User: What surface of the bacterial putative oxidoreductase YciK does this nanobody cover?
Target: MVQIPETFSPSQGLLDDKIILVTGATGGFGKAISLACAGHGASVILLARNLRLTEALYDEIENAGYPKPAIYPMNLEGATEHDYQELAKNIDQEFGRLDGLIHCAAMLGTPTPFEHSDTETWYQVHQVNLHAAYLLTRSVISLLKQSKQASLVFITDDKKTAYWDAYTVSKQGVVAMAQLLAAEFEGSSLHVNWVNPGKTRTALQLSAFPAADNNLLPVPADHAKLFLYLMSDELEENGDSFTP
Starting nanobody: QVQLQESGGGLVQAGGSLRLSCAASGHTSILYAYGWFRQAPGKEREFVGAIRWRNGRTSYADSVKDRFTISRDNAKNTVYLEMNNLKPEDTAVYYCAAAKYLSSDLEDPEEYNYWGQGTQVTVSS

The predicted pose of the binder on its target:
Amino acid sequence: MVQIPETFSPSQGLLDDKIILVTGATGGFGKAISLACAGHGASVILLARNLRLTEALYDEIENAGYPKPAIYPMNLEGATEHDYQELAKNIDQEFGRLDGLIHCAAMLGTPTPFEHSDTETWYQVHQVNLHAAYLLTRSVISLLKQSKQASLVFITDDKKTAYWDAYTVSKQGVVAMAQLLAAEFEGSSLHVNWVNPGKTRTALQLSAFPAADNNLLPVPADHAKLFLYLMSDELEENGDSFTP
Amino acid sequence: QVQLQESGGGLVQAGGSLRLSCAASGHTSILYAYGWFRQAPGKEREFVGAIRWRNGRTSYADSVKDRFTISRDNAKNTVYLEMNNLKPEDTAVYYCAAAKYLSSDLEDPEEYNYWGQGTQVTVSS
Repeated sequence: MVQIPETFSPSQGLLDDKIILVTGATGGFGKAISLACAGHGASVILLARNLRLTEALYDEIENAGYPKPAIYPMNLEGATEHDYQELAKNIDQEFGRLDGLIHCAAMLGTPTPFEHSDTETWYQVHQVNLHAAYLLTRSVISLLKQSKQASLVFITDDKKTAYWDAYTVSKQGVVAMAQLLAAEFEGSSLHVNWVNPGKTRTALQLSAFPAADNNLLPVPADHAKLFLYLMSDELEENGDSFTP
Repeated sequence: QVQLQESGGGLVQAGGSLRLSCAASGHTSILYAYGWFRQAPGKEREFVGAIRWRNGRTSYADSVKDRFTISRDNAKNTVYLEMNNLKPEDTAVYYCAAAKYLSSDLEDPEEYNYWGQGTQVTVSS
């Protein structure tokens, strides 16, 4: 596991002219990352399900004077391969390339003893955490290859104690997919890495640990510098697990 | 919200030219794209063309390709439809529409969030 260089100090224009797709854009990590990237010059594509929250985030970015984002409503629970093909076409027609993709969308499901696992929840957790990441990445890989230096980032979690059910299984599948992609693109302009952010104050964390004192945890914005590095031209790493 | 107002319609002889305008007002900064549609009497509303606001890229229905041009004036929040070599079958009410989302299928009228009231174009033979 690696940390970003201690000498990294993001400049105001660090991400100028970069086009970055963020899934789960209205979630804890997605919102913080979208604001940070836009604040450093990126045009962010906000992929999210909740239209009201996505339009509010759009207004926040615009009112801050950052580059105009784009809104892409999408429900990953029900999305098909055709929906991802249309996403890729729409990004191509609007931007012609993609410089970054950050998979922030996640579904916890229901922690439960294995024998009580609900099959429908199991499929939906895999659909959101693993299949959506696979289908989306596959659909835009050619756009990422058209960038001078592209970055593909997965957010991971290694909860391996009892009862995590499809959540941990799907997140370990994401690590395997990221490792295969990093190996395939070694030496190319596409860098593939993943982040284990640790316990962070998010809706998912609150759902998983409602009795814990979550007010002592960092907020997603406290990890923004890590994602700024990962989206920047200063990124040297490929195939690494990052931690704050 | 967003309001759209078309203008510039009228009567023109076949082979002639006409320029339509669509002025946008309100919260126009959220708009992703503008589209032109038309509806002839007794027919369904059909796609004419669209322009993406950020990059100015355009697309057109096959029936008007190479005859119609969509352009924009960012300072006036206005989209134009320049129609050349007009034919009697181009006779219709022309509508301006606007979409908020990158996901919108710009050929599908149901995927546009705002609509103007339309302007009549009549091409005499």

Reply: It covers the edge of a sheet and the flanking helices. The target's strands supply Ile45 and Ala70 through Pro73, one helix supplies Glu55, Tyr58 and Glu62, and another runs through Asn90 to Phe95. Numbering is sequential along each chain, with no antibody scheme. All structures and binding effects here are predictions from modelled interfaces, not measurements.

User: Quick sanity check on the binder swap p.Ile30Glu: gain, loss, or wash?

Reply: A large predicted loss. Ile30 in CDR1 rests against the target's Glu55, Tyr58 and Ile71, and the variant has no reliable docked position. Glutamate probably both spoils the nonpolar contact and repels Glu55.

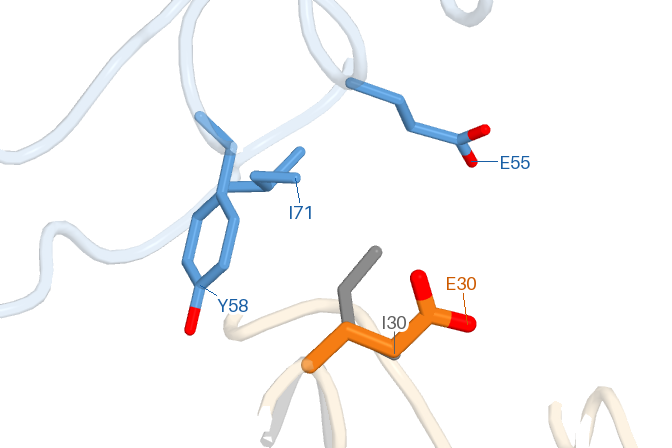
The p.Ile30Glu swap, old side chain gray and new orange, with target Glu55, Tyr58 and Ile71 in blue. In every panel, a dashed line is a polar contact in that particular model; only those that persist from model to model count as bonds in the text.

User: Characterise the effect of p.Arg57Met on binding.

Reply: Neutral: predicted binding is about the same. Arg57 in CDR2 hydrogen-bonds to the backbone of target Gln93, whereas methionine lies against that residue. The new contact may offset the lost bond. The parent sequence keeps arginine.

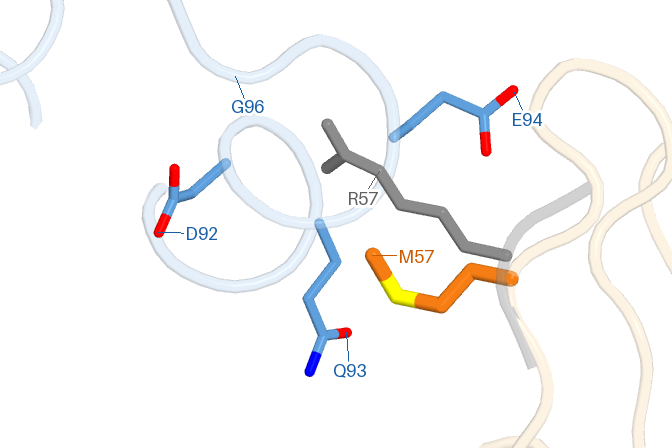
The p.Arg57Met swap beside target Asp92, Gln93, Glu94 and Gly96.

User: Evaluate p.Leu102Phe: better binder, worse binder, or equivalent?

Reply: A worse binder, as modelled. Leu102 in CDR3 nestles among target Ile45, Ala70, Tyr72, Asn90 and Glu94, while its backbone hydrogen-bonds to Asn90 and the backbone of Ile71. With phenylalanine, the binding geometry is uncertain. The ring is hydrophobic too, but may be too bulky for this recess.

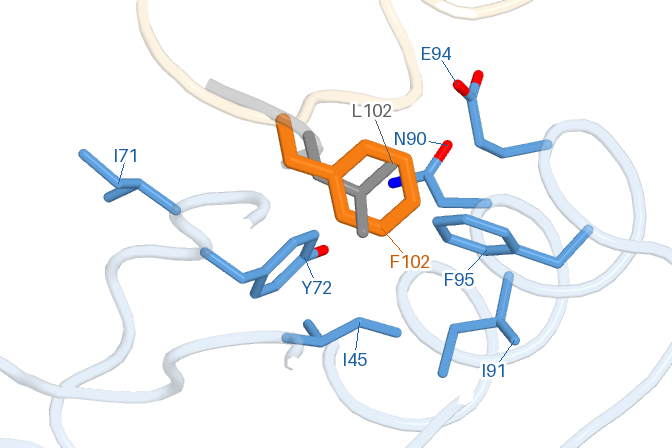
The p.Leu102Phe swap among target Ile45, Ile71, Tyr72, Asn90 and Glu94.

User: Does p.His27Arg/p.Asn55Met/p.Ser103Leu leave binding unchanged?

Reply: No, predicted binding drops sharply. In the parent sequence, His27 in CDR1 hydrogen-bonds to target Asp59, Asn55 in CDR2 bonds to the backbone of Gln93 and Glu94, and Ser103 in CDR3 touches Tyr72. The variant docks unconvincingly. Methionine lacks asparagine's hydrogen-bonding amide and leucine needs more room than serine, but no single swap can be blamed.

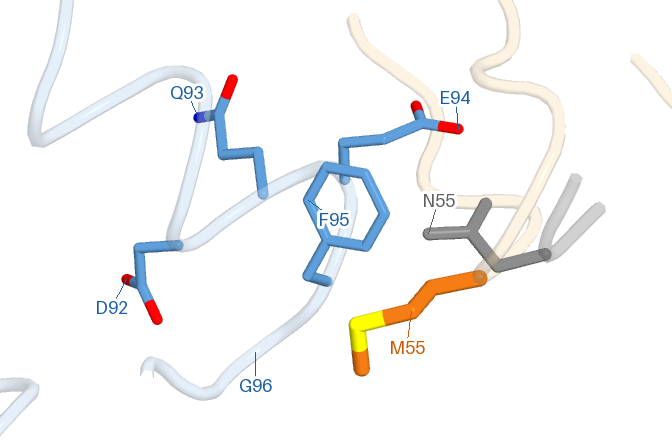
The p.Asn55Met swap near target Gln93, Glu94 and Phe95.

User: Is p.Tyr32Asp/p.Asn55Lys/p.Ser103Ile a gain, a loss, or a wash?

Reply: A heavy loss in the prediction. Tyr32 in CDR1 leans on target Glu94, so aspartate could put like charges together. The variant also replaces Asn55's amide and enlarges the binder residue facing Tyr72. No dependable complex emerges, and the three effects cannot be separated.

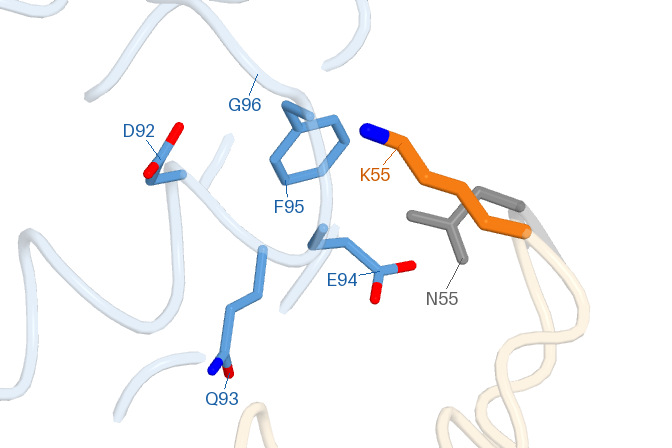
The p.Asn55Lys swap near target Asp92, Gln93 and Glu94.

User: How would you characterise p.Ser103Asp?

Reply: Unfavourable: binding is expected to suffer. Ser103 sits against target Tyr72, and with aspartate the nanobody's placement becomes doubtful. A small, neutral side chain may suit this spot beside the ring better than a charge that needs water around it.

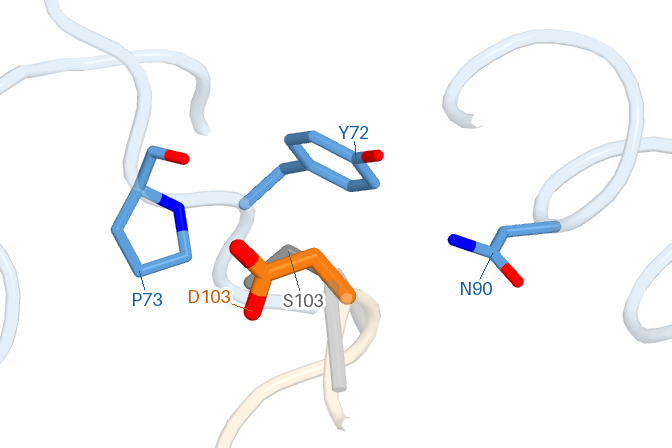
The p.Ser103Asp swap beside target Tyr72, Pro73 and Asn90.

User: Does p.Ile30Ser make a better, worse, or equivalent binder?

Reply: A worse one by prediction, though less so than glutamate. Serine has little bulk to offer Glu55, Tyr58 and Ile71 on the target, and the variant finds no clear fit. Together the two swaps suggest that nonpolar contact matters here and negative charge adds a further penalty.

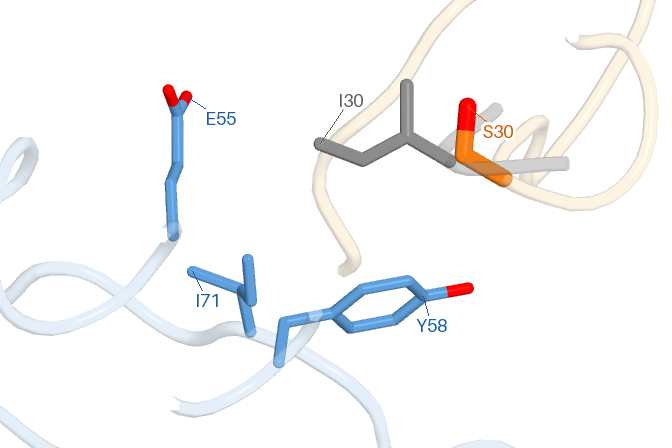
The p.Ile30Ser swap facing target Glu55, Tyr58 and Ile71.

User: Does binding stay the same with p.Arg54Ile?

Reply: No, computed binding goes down. Arg54 in CDR2 hydrogen-bonds to the target backbone at Lys68 and Pro69, lies along Glu94 and Phe95, and forms a salt bridge with Glu94. The isoleucine variant cannot be placed with confidence, plausibly because a short, branched side chain lacks both the reach and the polar tip.

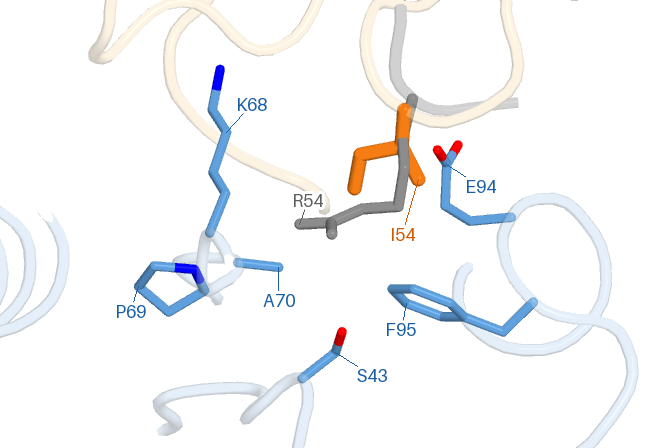
The p.Arg54Ile swap among target Lys68, Pro69, Glu94 and Phe95.

User: Quick check on p.Tyr32Ile: gain, loss, or wash?

Reply: A large predicted gain, and this becomes the parent sequence. Tyr32 touches target Glu94, whereas Ile32 makes no lasting target contact. Elsewhere, binder His27 shifts its hydrogen bond from Asp59 to Glu62, Arg57 settles against Gln93, Ile30 leaves Glu55, and Arg54 loses its salt bridge. These contacts do not readily explain the gain; perhaps removing the ring lets the loops sit more comfortably.

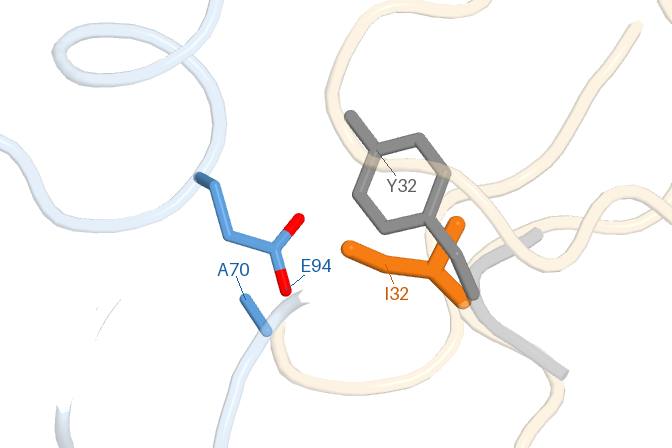
The p.Tyr32Ile swap near target Ala70 and Glu94.

User: What is the effect of p.Arg54His/p.Lys100Arg/p.Ser104Lys?

Reply: Very unfavourable: predicted binding suffers badly. In the parent sequence, Arg54 bonds to the backbone of target Glu94 and rests on Glu94 and Phe95. In CDR3, Lys100 forms a salt bridge with Glu55 and Ser104 grazes Asn90. The variant has no trustworthy orientation. Losing arginine's reach would fit the result for isoleucine at 54, but either CDR3 swap could also contribute.

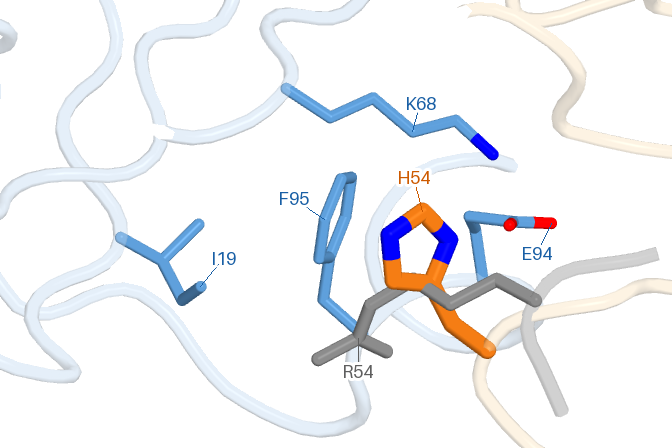
The p.Arg54His swap near target Lys68, Glu94 and Phe95.

User: Evaluate p.Ser104Val: better, worse, or equivalent?

Reply: A better binder in the model, so it is carried forward. Valine, like serine, only brushes target Asn90. Binder Arg52 in CDR2 gains a hydrogen bond to Asn90, while Ile30 loses touch with Ile71. The benefit may be indirect, with the branched side chain steadying CDR3.

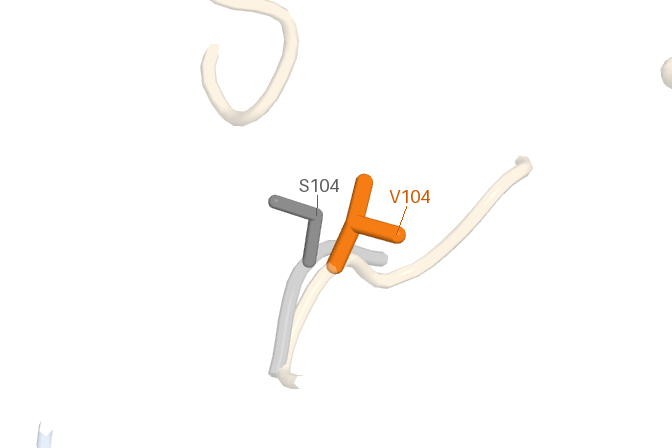
The p.Ser104Val swap, with no target residue close enough to be drawn.

User: Does p.Tyr101Trp leave binding unchanged?

Reply: No, expected binding falls steeply. Tyr101 in CDR3 fits against target Leu51, Ile71 and Pro73 and hydrogen-bonds to Glu55. With tryptophan, no convincing arrangement is found. Its larger ring system lacks the hydroxyl and probably cannot satisfy the nonpolar patch and the glutamate together.

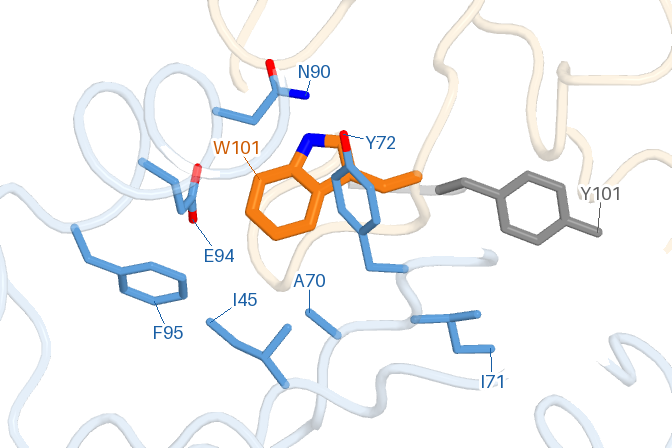
The p.Tyr101Trp swap with target Ile45, Ala70, Ile71 and Tyr72.

User: Gain, loss, or wash for p.Asn55Arg?

Reply: A predicted loss. Asn55 bonds to the target backbone at Gln93 and Glu94; arginine instead reaches the backbone of Asp92 and lies across Glu94, Phe95 and Gly96. Binder Ile32 now touches Glu94, Arg54 bonds to Glu94 through its own backbone instead of to that residue's backbone, and Arg57 comes away from Gln93. The broader contact may not repay the disturbance to its neighbours. The parent sequence stands.

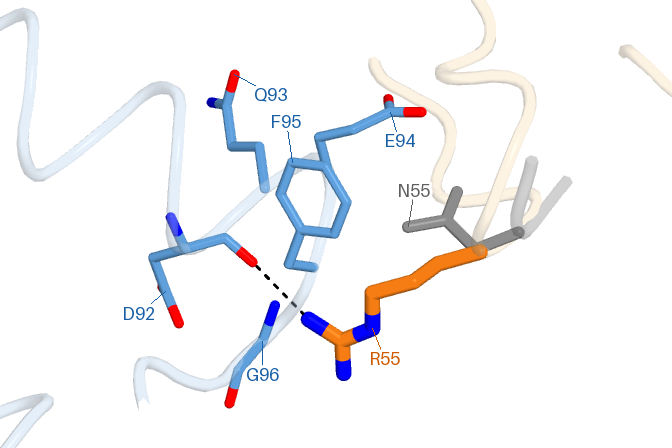
The p.Asn55Arg swap beside target Asp92 through Gly96.

User: Characterise p.Asn55Arg/p.Arg57Tyr/p.Glu107Ser.

Reply: Favourable: predicted binding improves, and all three swaps enter the parent sequence. Arg55 makes the same contacts as it does alone. Tyr57 rests on target Gln93, as Arg57 does in the parent, and adds a hydrogen bond to it. Binder position 107 in CDR3 has no persistent target contact as either residue. Binder Arg52 gains close contact with Asn90 and Glu94 but loses a salt bridge to Glu94, Ile32 touches Glu94, and Arg54 gives up its bond to that residue's backbone.

Since Arg55 alone is unfavourable, the gain depends on one or both companions. Tyrosine may hold Gln93 while relieving a crowd of arginines, but its share cannot be separated from that of Ser107.

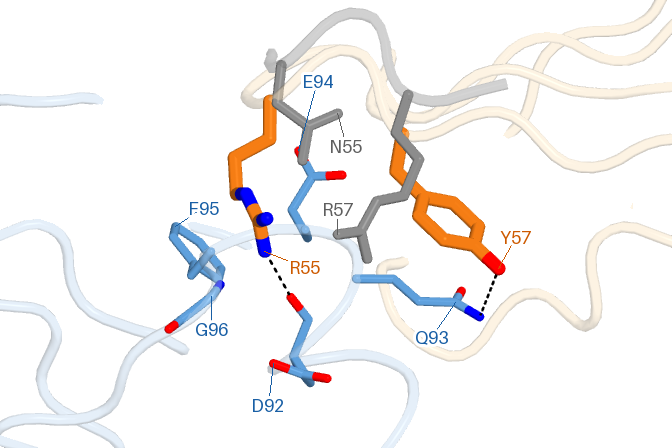
The p.Asn55Arg/p.Arg57Tyr swaps along target Asp92 through Gly96.

User: Is p.Arg52Tyr/p.Ser103Glu/p.Val104Gly a better binder, a worse binder, or equivalent?

Reply: A much worse binder, as computed. Arg52 hydrogen-bonds to target Asn90 and Gln93 and lies against both and Glu94; Ser103 touches Tyr72, and Val104 skims Asn90. The variant's docking is unresolved. Tyrosine may not reproduce arginine's bonds, glutamate echoes the unfavourable aspartate at 103, and glycine could loosen the loop, but none is isolated here.

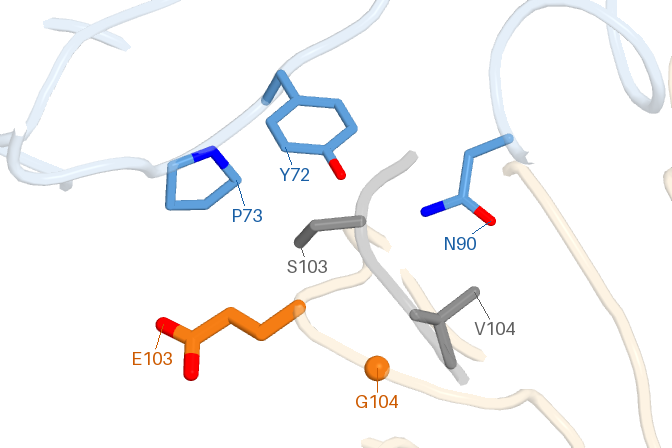
The p.Ser103Glu/p.Val104Gly swaps, laid onto the parent's pose, near target Tyr72, Pro73 and Asn90.

User: Which design comes out best overall?

Reply: The one carrying p.Tyr32Ile/p.Asn55Arg/p.Arg57Tyr/p.Ser104Val/p.Glu107Ser. It is predicted to bind far better than the start, with a confidently modelled interface.
Final nanobody: QVQLQESGGGLVQAGGSLRLSCAASGHTSILIAYGWFRQAPGKEREFVGAIRWRRGYTSYADSVKDRFTISRDNAKNTVYLEMNNLKPEDTAVYYCAAAKYLSVDLSDPEEYNYWGQGTQVTVSS

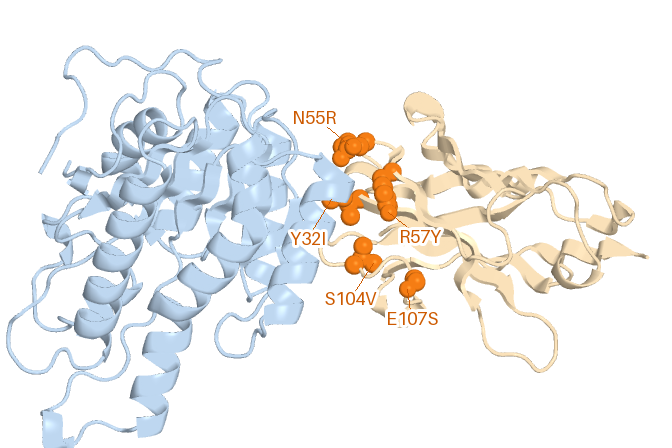
The final complex, target pale blue and binder pale orange, with side chains that differ from the start as orange spheres.

User: What does this target want from a binder?

Reply: The predictions favour a closely fitted CDR3 on the sheet edge: leucine at 102 for the recess by target Ile45 and Tyr72, tyrosine at 101 for the nonpolar patch and Glu55, and small, neutral serine at 103. Binder Lys100 supplies a salt bridge to Glu55, though it is never varied alone.

In CDR1 they favour a nonpolar residue at 30 against target Tyr58 and isoleucine over tyrosine at 32, with His27 and Ser29 bonding to Glu62. Along the target's Asn90 to Gly96, the preferred design uses long hydrogen-bond donors, Arg52 and Arg54, and takes Arg55 only in company with Tyr57 and Ser107. Valine at 104 seems to help indirectly.

The predictions argue against larger rings at binder positions 101 and 102, acidic residues at 30 and 103, serine at 30, and a short hydrophobic replacement for Arg54.